Designing a minibinder against a DUF4402 domain-containing protein

The target is a DUF4402 domain-containing protein from Flavobacteriaceae: MKPLKTIFLGLLFLIAANLSAQNFYIYPEQALEFGDFIVAGTGGTVTVTNSGMRSSSGTIQLLNSEYYPAIFTISTDNPAPINIIIEVSRESLINSEGTTMMMASVSTIADTYTIQAGKPVQVRIGGTIQVNSGVFSPGEFQGNISITVSPNSE

The starting binder has 65 residues: QETETQRLEPRPVDKKEIYRRIAKELFPGVNVEEMNEEKLNRLVAAKGQKLKRAAFFLELILRYQ

Computed backbone of the complex, before any changes:
Amino acid sequence: MKPLKTIFLGLLFLIAANLSAQNFYIYPEQALEFGDFIVAGTGGTVTVTNSGMRSSSGTIQLLNSEYYPAIFTISTDNPAPINIIIEVSRESLINSEGTTMMMASVSTIADTYTIQAGKPVQVRIGGTIQVNSGVFSPGEFQGNISITVSPNSE
Amino acid sequence: QETETQRLEPRPVDKKEIYRRIAKELFPGVNVEEMNEEKLNRLVAAKGQKLKRAAFFLELILRYQ
């Protein structure tokens, strides 16, 4: 199965899409990453905002590391405006031993956007993970954040 | 109604360099710059049960009309 690696963004790719029904295109730019941290005591939270700021609460010590909100761009060749809806669903993060960590909340700027030819939009998504005192397993915790993008008008 | 899915993995990381940076933060005063990877791994592993990294794969699902 070939991955869709739209590495980026030649305007020429958009021209080829003019042949059929209303289409929009998504260009993933970054995954949601919380970086490295140490958990002590009763635990707490780690937050990455949709603007790219990181903070913590409780007994979490943030370590110098990279962190990022999720970012993707939505575009269309349609000269008329198209309304789109974004729906976010998320799963628990899991490490290699099967220990889980829960994402308590997701932050977005908006649930709906308007796009048209020449006016793409950037969507930024942050979140907060809850790290409870009982989560002492080390390692990398990973999960999926699934974003469904669909047209709003029929 | 048709769907199309794209997925973006978190950025790959150089574990040796990450372990060096973490060891430097966890053990100030220890010269970690000259440690080999095996020694770095043991040093970080001694504190590793508290150390976590969290990331989400980004999964994008398009729904067409």

Every structure and binding outcome below is a computer prediction, not a measurement.

How do R7->K and I61->L change the starting binder's predicted affinity? They probably lower it, so the starting design remains the incumbent, the best so far. Binder R7 hydrogen-bonds to target N144, and I61 pairs its backbone with target I147 and V149. The mutant has no reliable modelled placement, leaving the cause unclear.

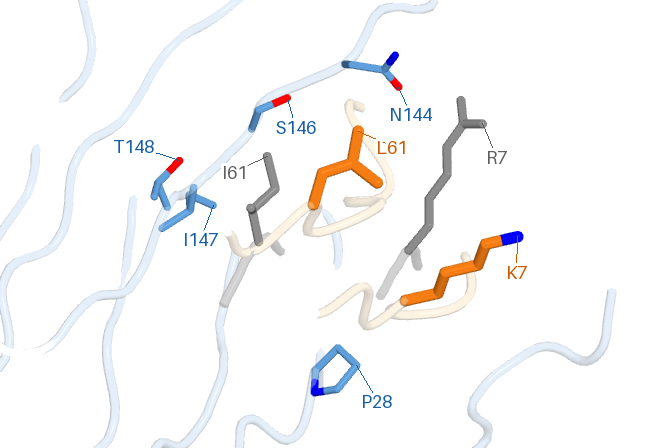
I61->L and R7->K, overlaid on the earlier pose near target N144 and I147, with old side chains gray, new ones orange and target residues blue. These views use one predicted model apiece and draw its polar contacts as dashes; only those that persist from model to model count as bonds in the text.

Evaluate L60->Y with I61->H: better, worse or equivalent? A worse binder, by prediction. L60 sits against target I26, P28, F72 and I147, a nonpolar patch that may not suit a bulky tyrosine. That is only an inference, since this mutant also cannot be placed with confidence.

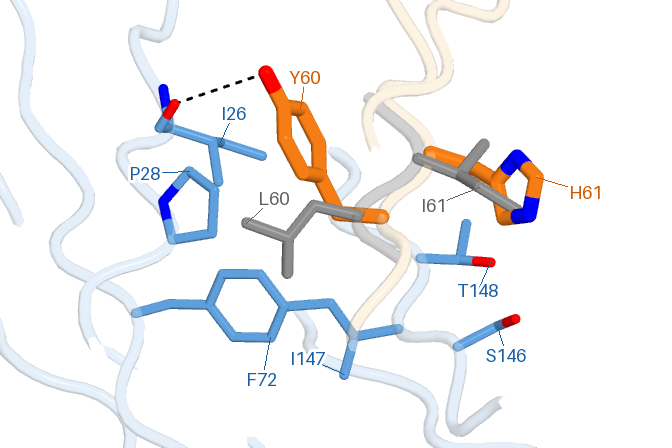
L60->Y and I61->H near target I26, P28, F72 and I147.

Which direction does predicted binding move with A54->V and R63->N? Downward. In the incumbent, A54 nestles against target F34 and F37, while R63 lies on target T148. With no dependable structure for the mutant, neither substitution can be singled out.

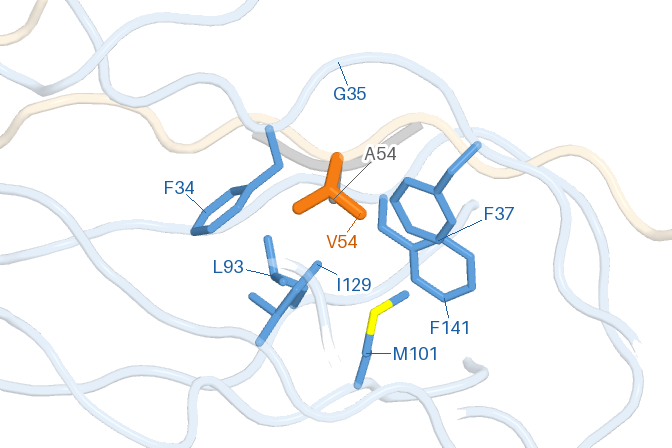
A54->V beside target F34, F37 and I129.

What do K15->E and L62->V do to predicted affinity? They probably lower it. K15, in the binder's first helix, only grazes target E140, and L62 rests on target F24 and I26. Glutamate might repel E140 and valine might reach less far, but the mutant's position is too uncertain to tell.

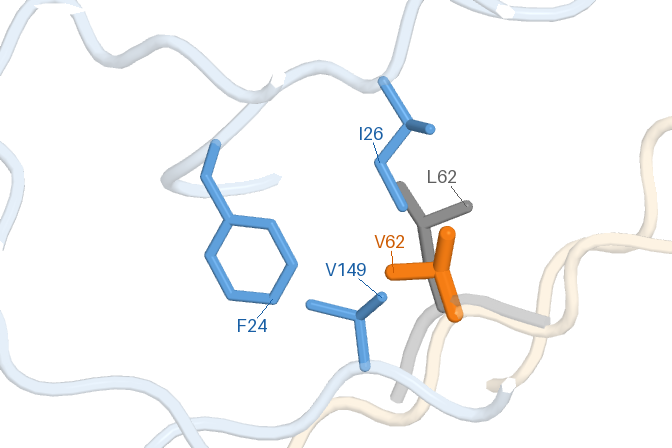
L62->V beside target F24, I26 and V149.

Is a mutant with I18->R, F56->I and L60->I better, worse or equivalent? It is predicted to bind far better and becomes the incumbent. I18, on the first helix, hardly reaches target D36, whereas R18 forms salt bridges with target D36 and E140. Both new isoleucines, on the binder's second strand, keep their predecessors' contacts. Charge pairing is the likeliest explanation, though the three substitutions are not tested separately.

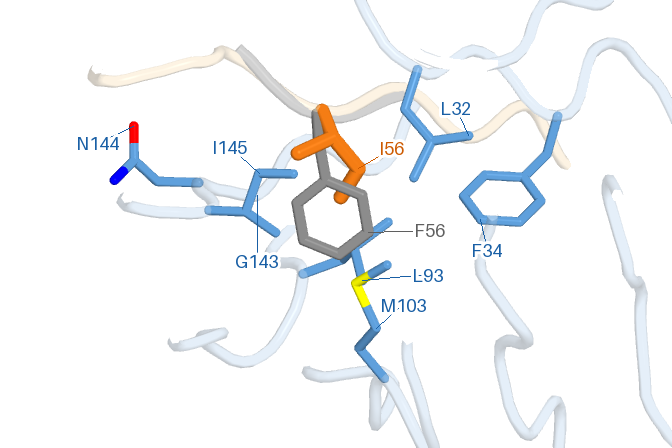
F56->I among target L32, F34, L93 and M103.

Which way does modelled binding go with F57->V, L58->N and R63->E? Sharply downward. V57 retains the contacts of F57. N58 gains a hydrogen bond to the backbone of target Q30 but leaves target A70, and E63 loses the backbone bond to target V149. A loosened strand end may contribute, as may an amide in a nonpolar spot.

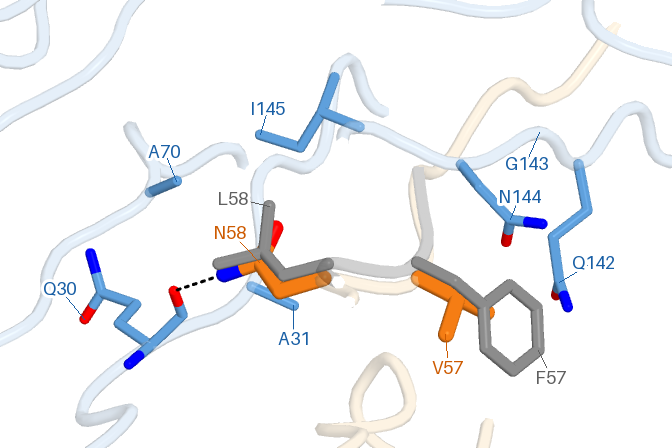
L58->N and F57->V near target Q30, A31, Q142 and I145.

How do A54->H and I56->A change predicted affinity? They probably lower it greatly. H54 touches more of the target, including L93 and I129, but loses its backbone bond to target F34. A56 gives up both the backbone bond to target L32 and the packing around target F34, L93 and M103. Crowding one site while emptying the next plausibly disrupts strand pairing.

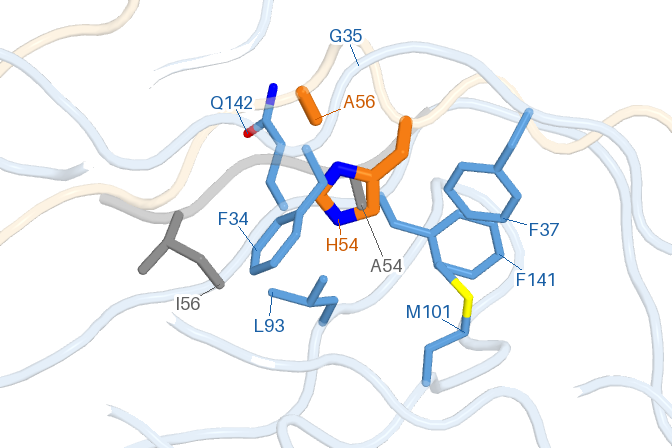
A54->H and I56->A near target F34, F37, L93 and F141.

Evaluate Q49->V with I56->F: better, worse or equivalent? A better binder in the prediction, and the new incumbent. Loop residue 49 touches target I38 before and after, and the restored F56 has the same neighbours as I56. The contacts reveal little, although valine may suit I38 better and phenylalanine may fill its pocket more completely.

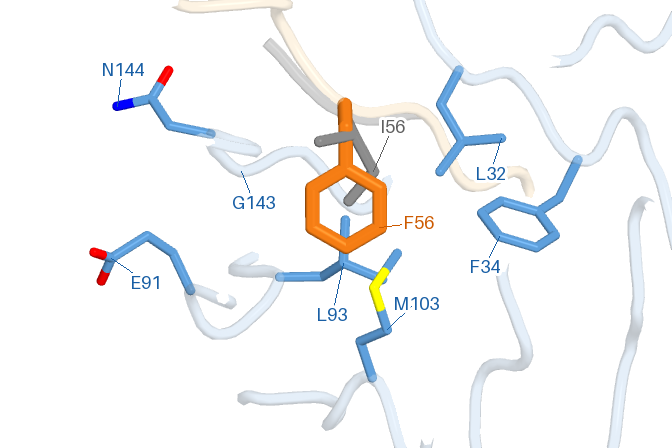
I56->F among target L32, F34, L93 and M103.

Which direction does predicted binding move with N41->K and K52->I? Upward, and both substitutions are carried forward. Position 41, in the second helix, has no lasting target contact either way. I52 gives up lysine's hydrogen bonds to the backbone of target V135 and S137. It keeps target F37, V39 and F141 and trades target V131 for M101, F136 and P138. These nonpolar surroundings plausibly prefer isoleucine to a charged side chain.

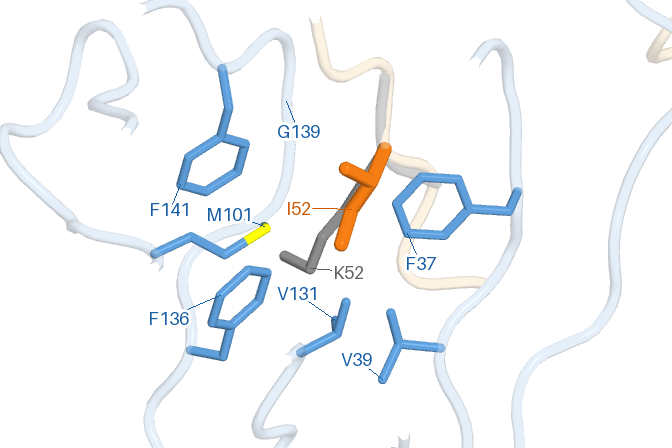
K52->I among target F37, V39, M101, F136 and F141.

How do I60->L and R63->H affect predicted affinity? They probably leave it about unchanged, so the incumbent stays. L60 adds target I147 to the contacts with I26, P28 and F72. H63 keeps target T148 and the backbone bond to V149 while adding S150. Extra contacts need not mean a gain.

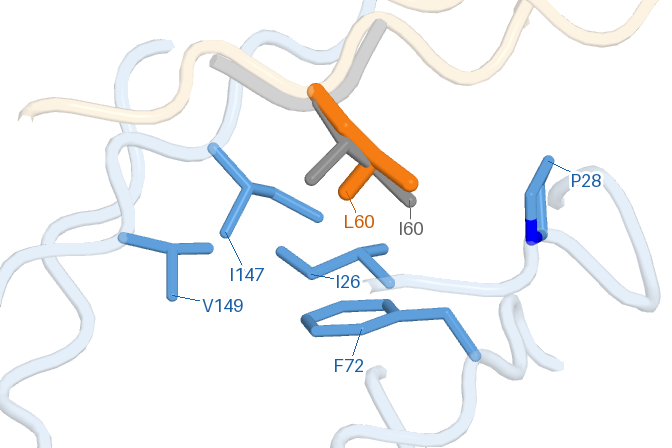
I60->L beside target I26, P28, F72 and I147.

Is the combination A54->V, F56->L and R63->Y better, worse or equivalent? Roughly equivalent by prediction, and it is not kept. V54 preserves its backbone bonds and reaches target I129, L56 holds nearly all the contacts of F56, and Y63 adds target S150. Valine can therefore fit at 54, at least in this company, despite the earlier result with R63->N.

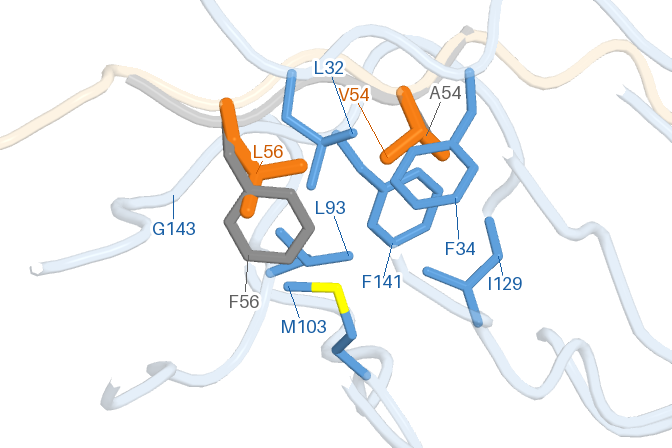
F56->L and A54->V near target L32, F34, L93 and I129.

Where does modelled binding go with P10->R and A54->R? Steeply downward. Loop residue 10 exchanges packing on target A31 and E33 for a salt bridge with target E140. R54 loses the backbone bonds to target F34 and G35 and merely brushes its neighbours. A long, charged side chain seems a poor match for this snug, nonpolar site.

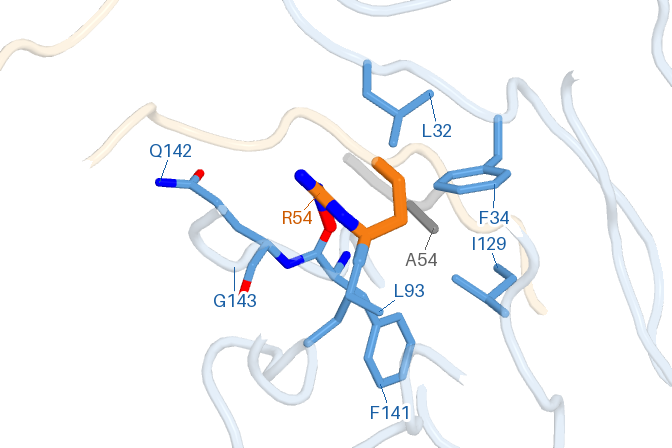
A54->R near target L32, F34, L93 and F141.

How do L58->T and E59->F change predicted affinity? Probably very little, and the incumbent stands. T58 stays on target A31 and swaps target I147 for I145. F59 loses the hydrogen bond to target S146 and leans on target N144, with its backbone bonds to I145 and I147 intact. Strand pairing may matter more here than side-chain identity.

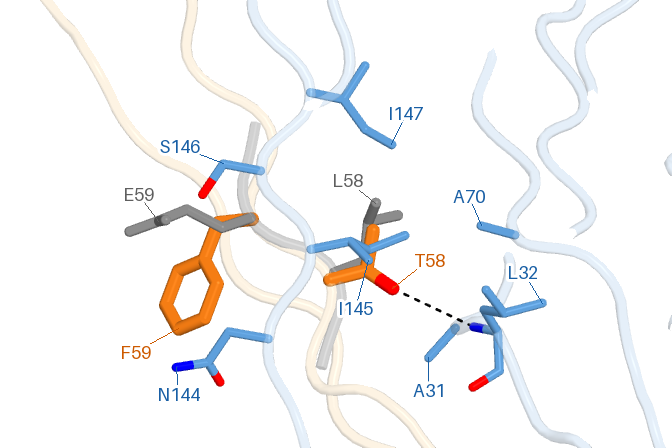
L58->T and E59->F near target A31, N144, I145 and S146.

Evaluate I52->Q with A54->S: better, worse or equivalent? Predicted to be worse. Q52 loses target F136 and P138, while S54 keeps the contacts of alanine. Both put polar groups among nonpolar target side chains, which probably costs binding even with the backbone bonds preserved.

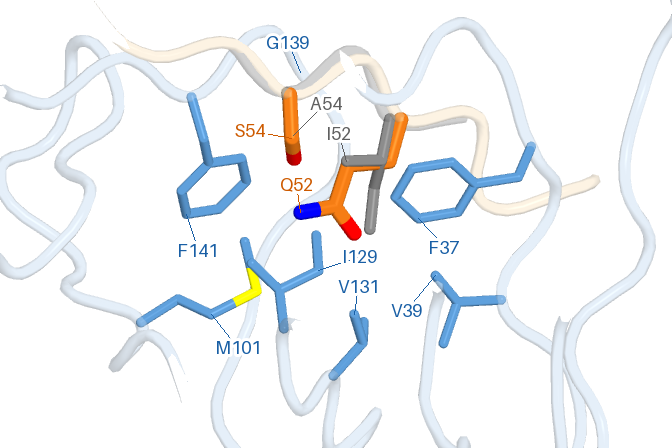
I52->Q and A54->S near target F37, V39, M101 and F141.

Which direction does predicted binding move with I52->Y, I60->E and I61->V? Far downward. Y52 remains in its pocket and hydrogen-bonds to the backbone of target F136, and V61 keeps its strand pairing. E60 loses target P28 and sets a negative charge against target I26 and F72, making it the leading suspect.

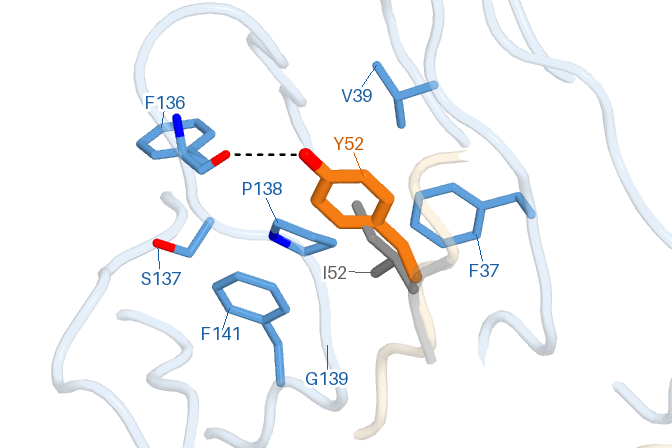
I52->Y among target F37, V39, F136 and F141.

What do A54->F and I60->R do to predicted affinity? They probably cut it severely. F54 loses the backbone bonds to target F34 and G35 and touches only target L93. Of the three target partners of I60, R60 retains just I26. Excess bulk at 54 and charge at 60 could each unseat the strand.

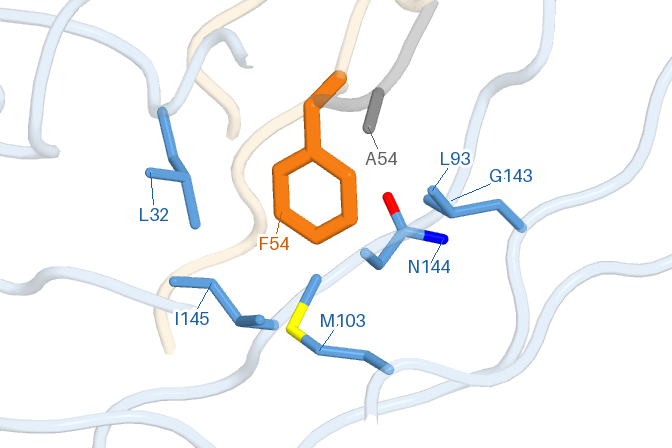
A54->F near target L32, L93 and M103, with the old binder overlaid on the new pose.

Is a mutant with R18->L and I52->L better, worse or equivalent? Far worse, the prediction says. L18 still touches target D36 but cannot form salt bridges with D36 and E140. L52 loses target M101 and P138. This fits the idea that the charge of R18 matters, although the altered shape at 52 may share the blame.

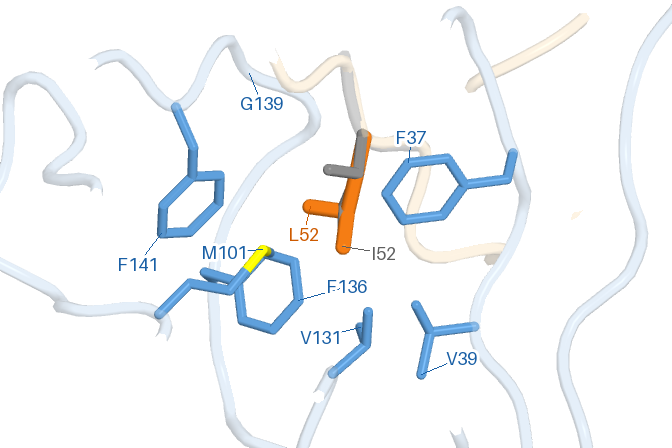
I52->L among target F37, V39, F136 and F141.

Which way does modelled binding go with V49->W, R53->V and I60->W? Strongly downward. W49 adds target A40 to its contact with I38. V53 loses the salt bridge to target E33 and the backbone bond to target F141. W60 leaves target I26 and spreads onto A70, I125, I145 and I147. The bulky ring may displace the strand, and the lost bonds at 53 may add to the cost.

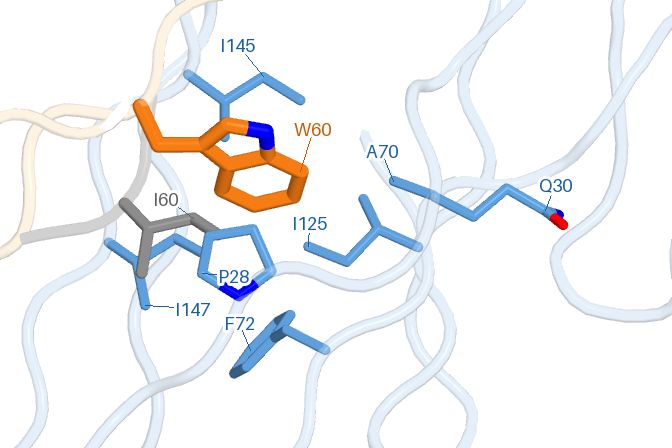
I60->W near target P28, F72, I125 and I147, with the old binder overlaid on the new pose.

How do E25->W, I52->Y and E59->K change predicted affinity? They probably lower it. W25, on the first helix, gains target Q61 but loses the hydrogen bond to the backbone of target N64. Y52 bonds to the backbone of target V135 but loses packing on M101 and F136, and K59 no longer engages target S146. Any of these losses could contribute.

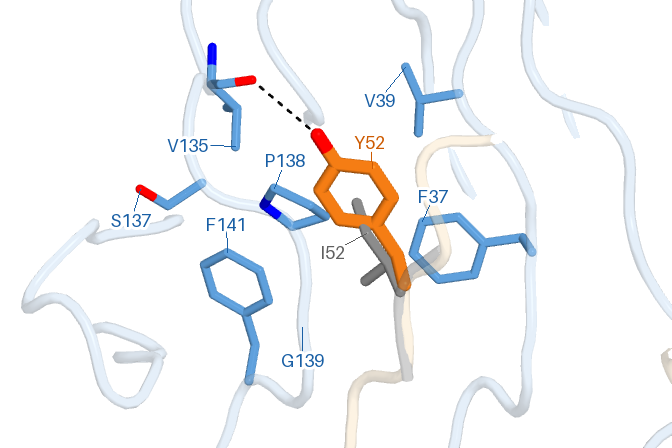
I52->Y among target F37, V39, V135 and F141.

The best design overall is the incumbent established by N41->K and K52->I, which also carries I18->R, Q49->V and L60->I. Its modelled interface is confident, and it is predicted to bind far better than the starting design.

Its sequence is: QETETQRLEPRPVDKKERYRRIAKELFPGVNVEEMNEEKLKRLVAAKGVKLIRAAFFLEIILRYQ

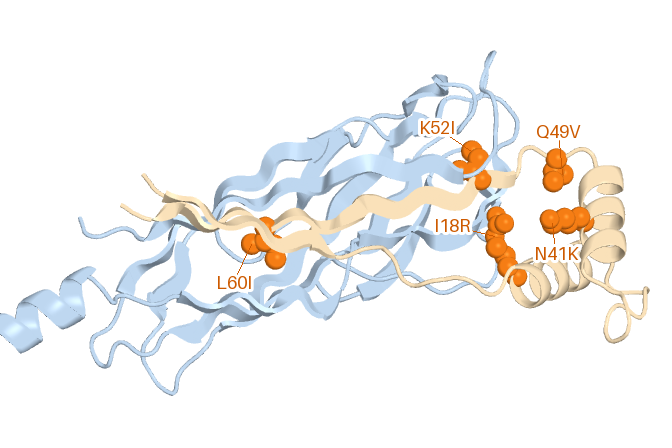
The final complex, with the target pale blue, the binder pale orange and side chains that differ from the start as orange spheres.

For this target, the predictions favor a long binder strand, roughly positions 51 to 63, that pairs its backbone with target G139 to V149 on one side and, over a shorter stretch, target L32 to F37 on the other. Alternate side chains along it fill nonpolar pockets. The favored choices are isoleucine at 52, a small residue such as alanine or valine at 54, phenylalanine or another sizeable hydrophobe at 56, and isoleucine or leucine at 60. Leucine at 62 covers target F24 and I26. Away from the strand, the best design places arginine at 18 against target D36 and E140, and valine at 49 against target I38.

Positions 58, 59 and 63 appear to tolerate some variety as long as backbone pairing survives. The predictions argue against bulk at 54, alanine at 56, charged or large aromatic residues at 60, and giving up I52 or R18. Because these substitutions come in combinations, each preference remains an inference.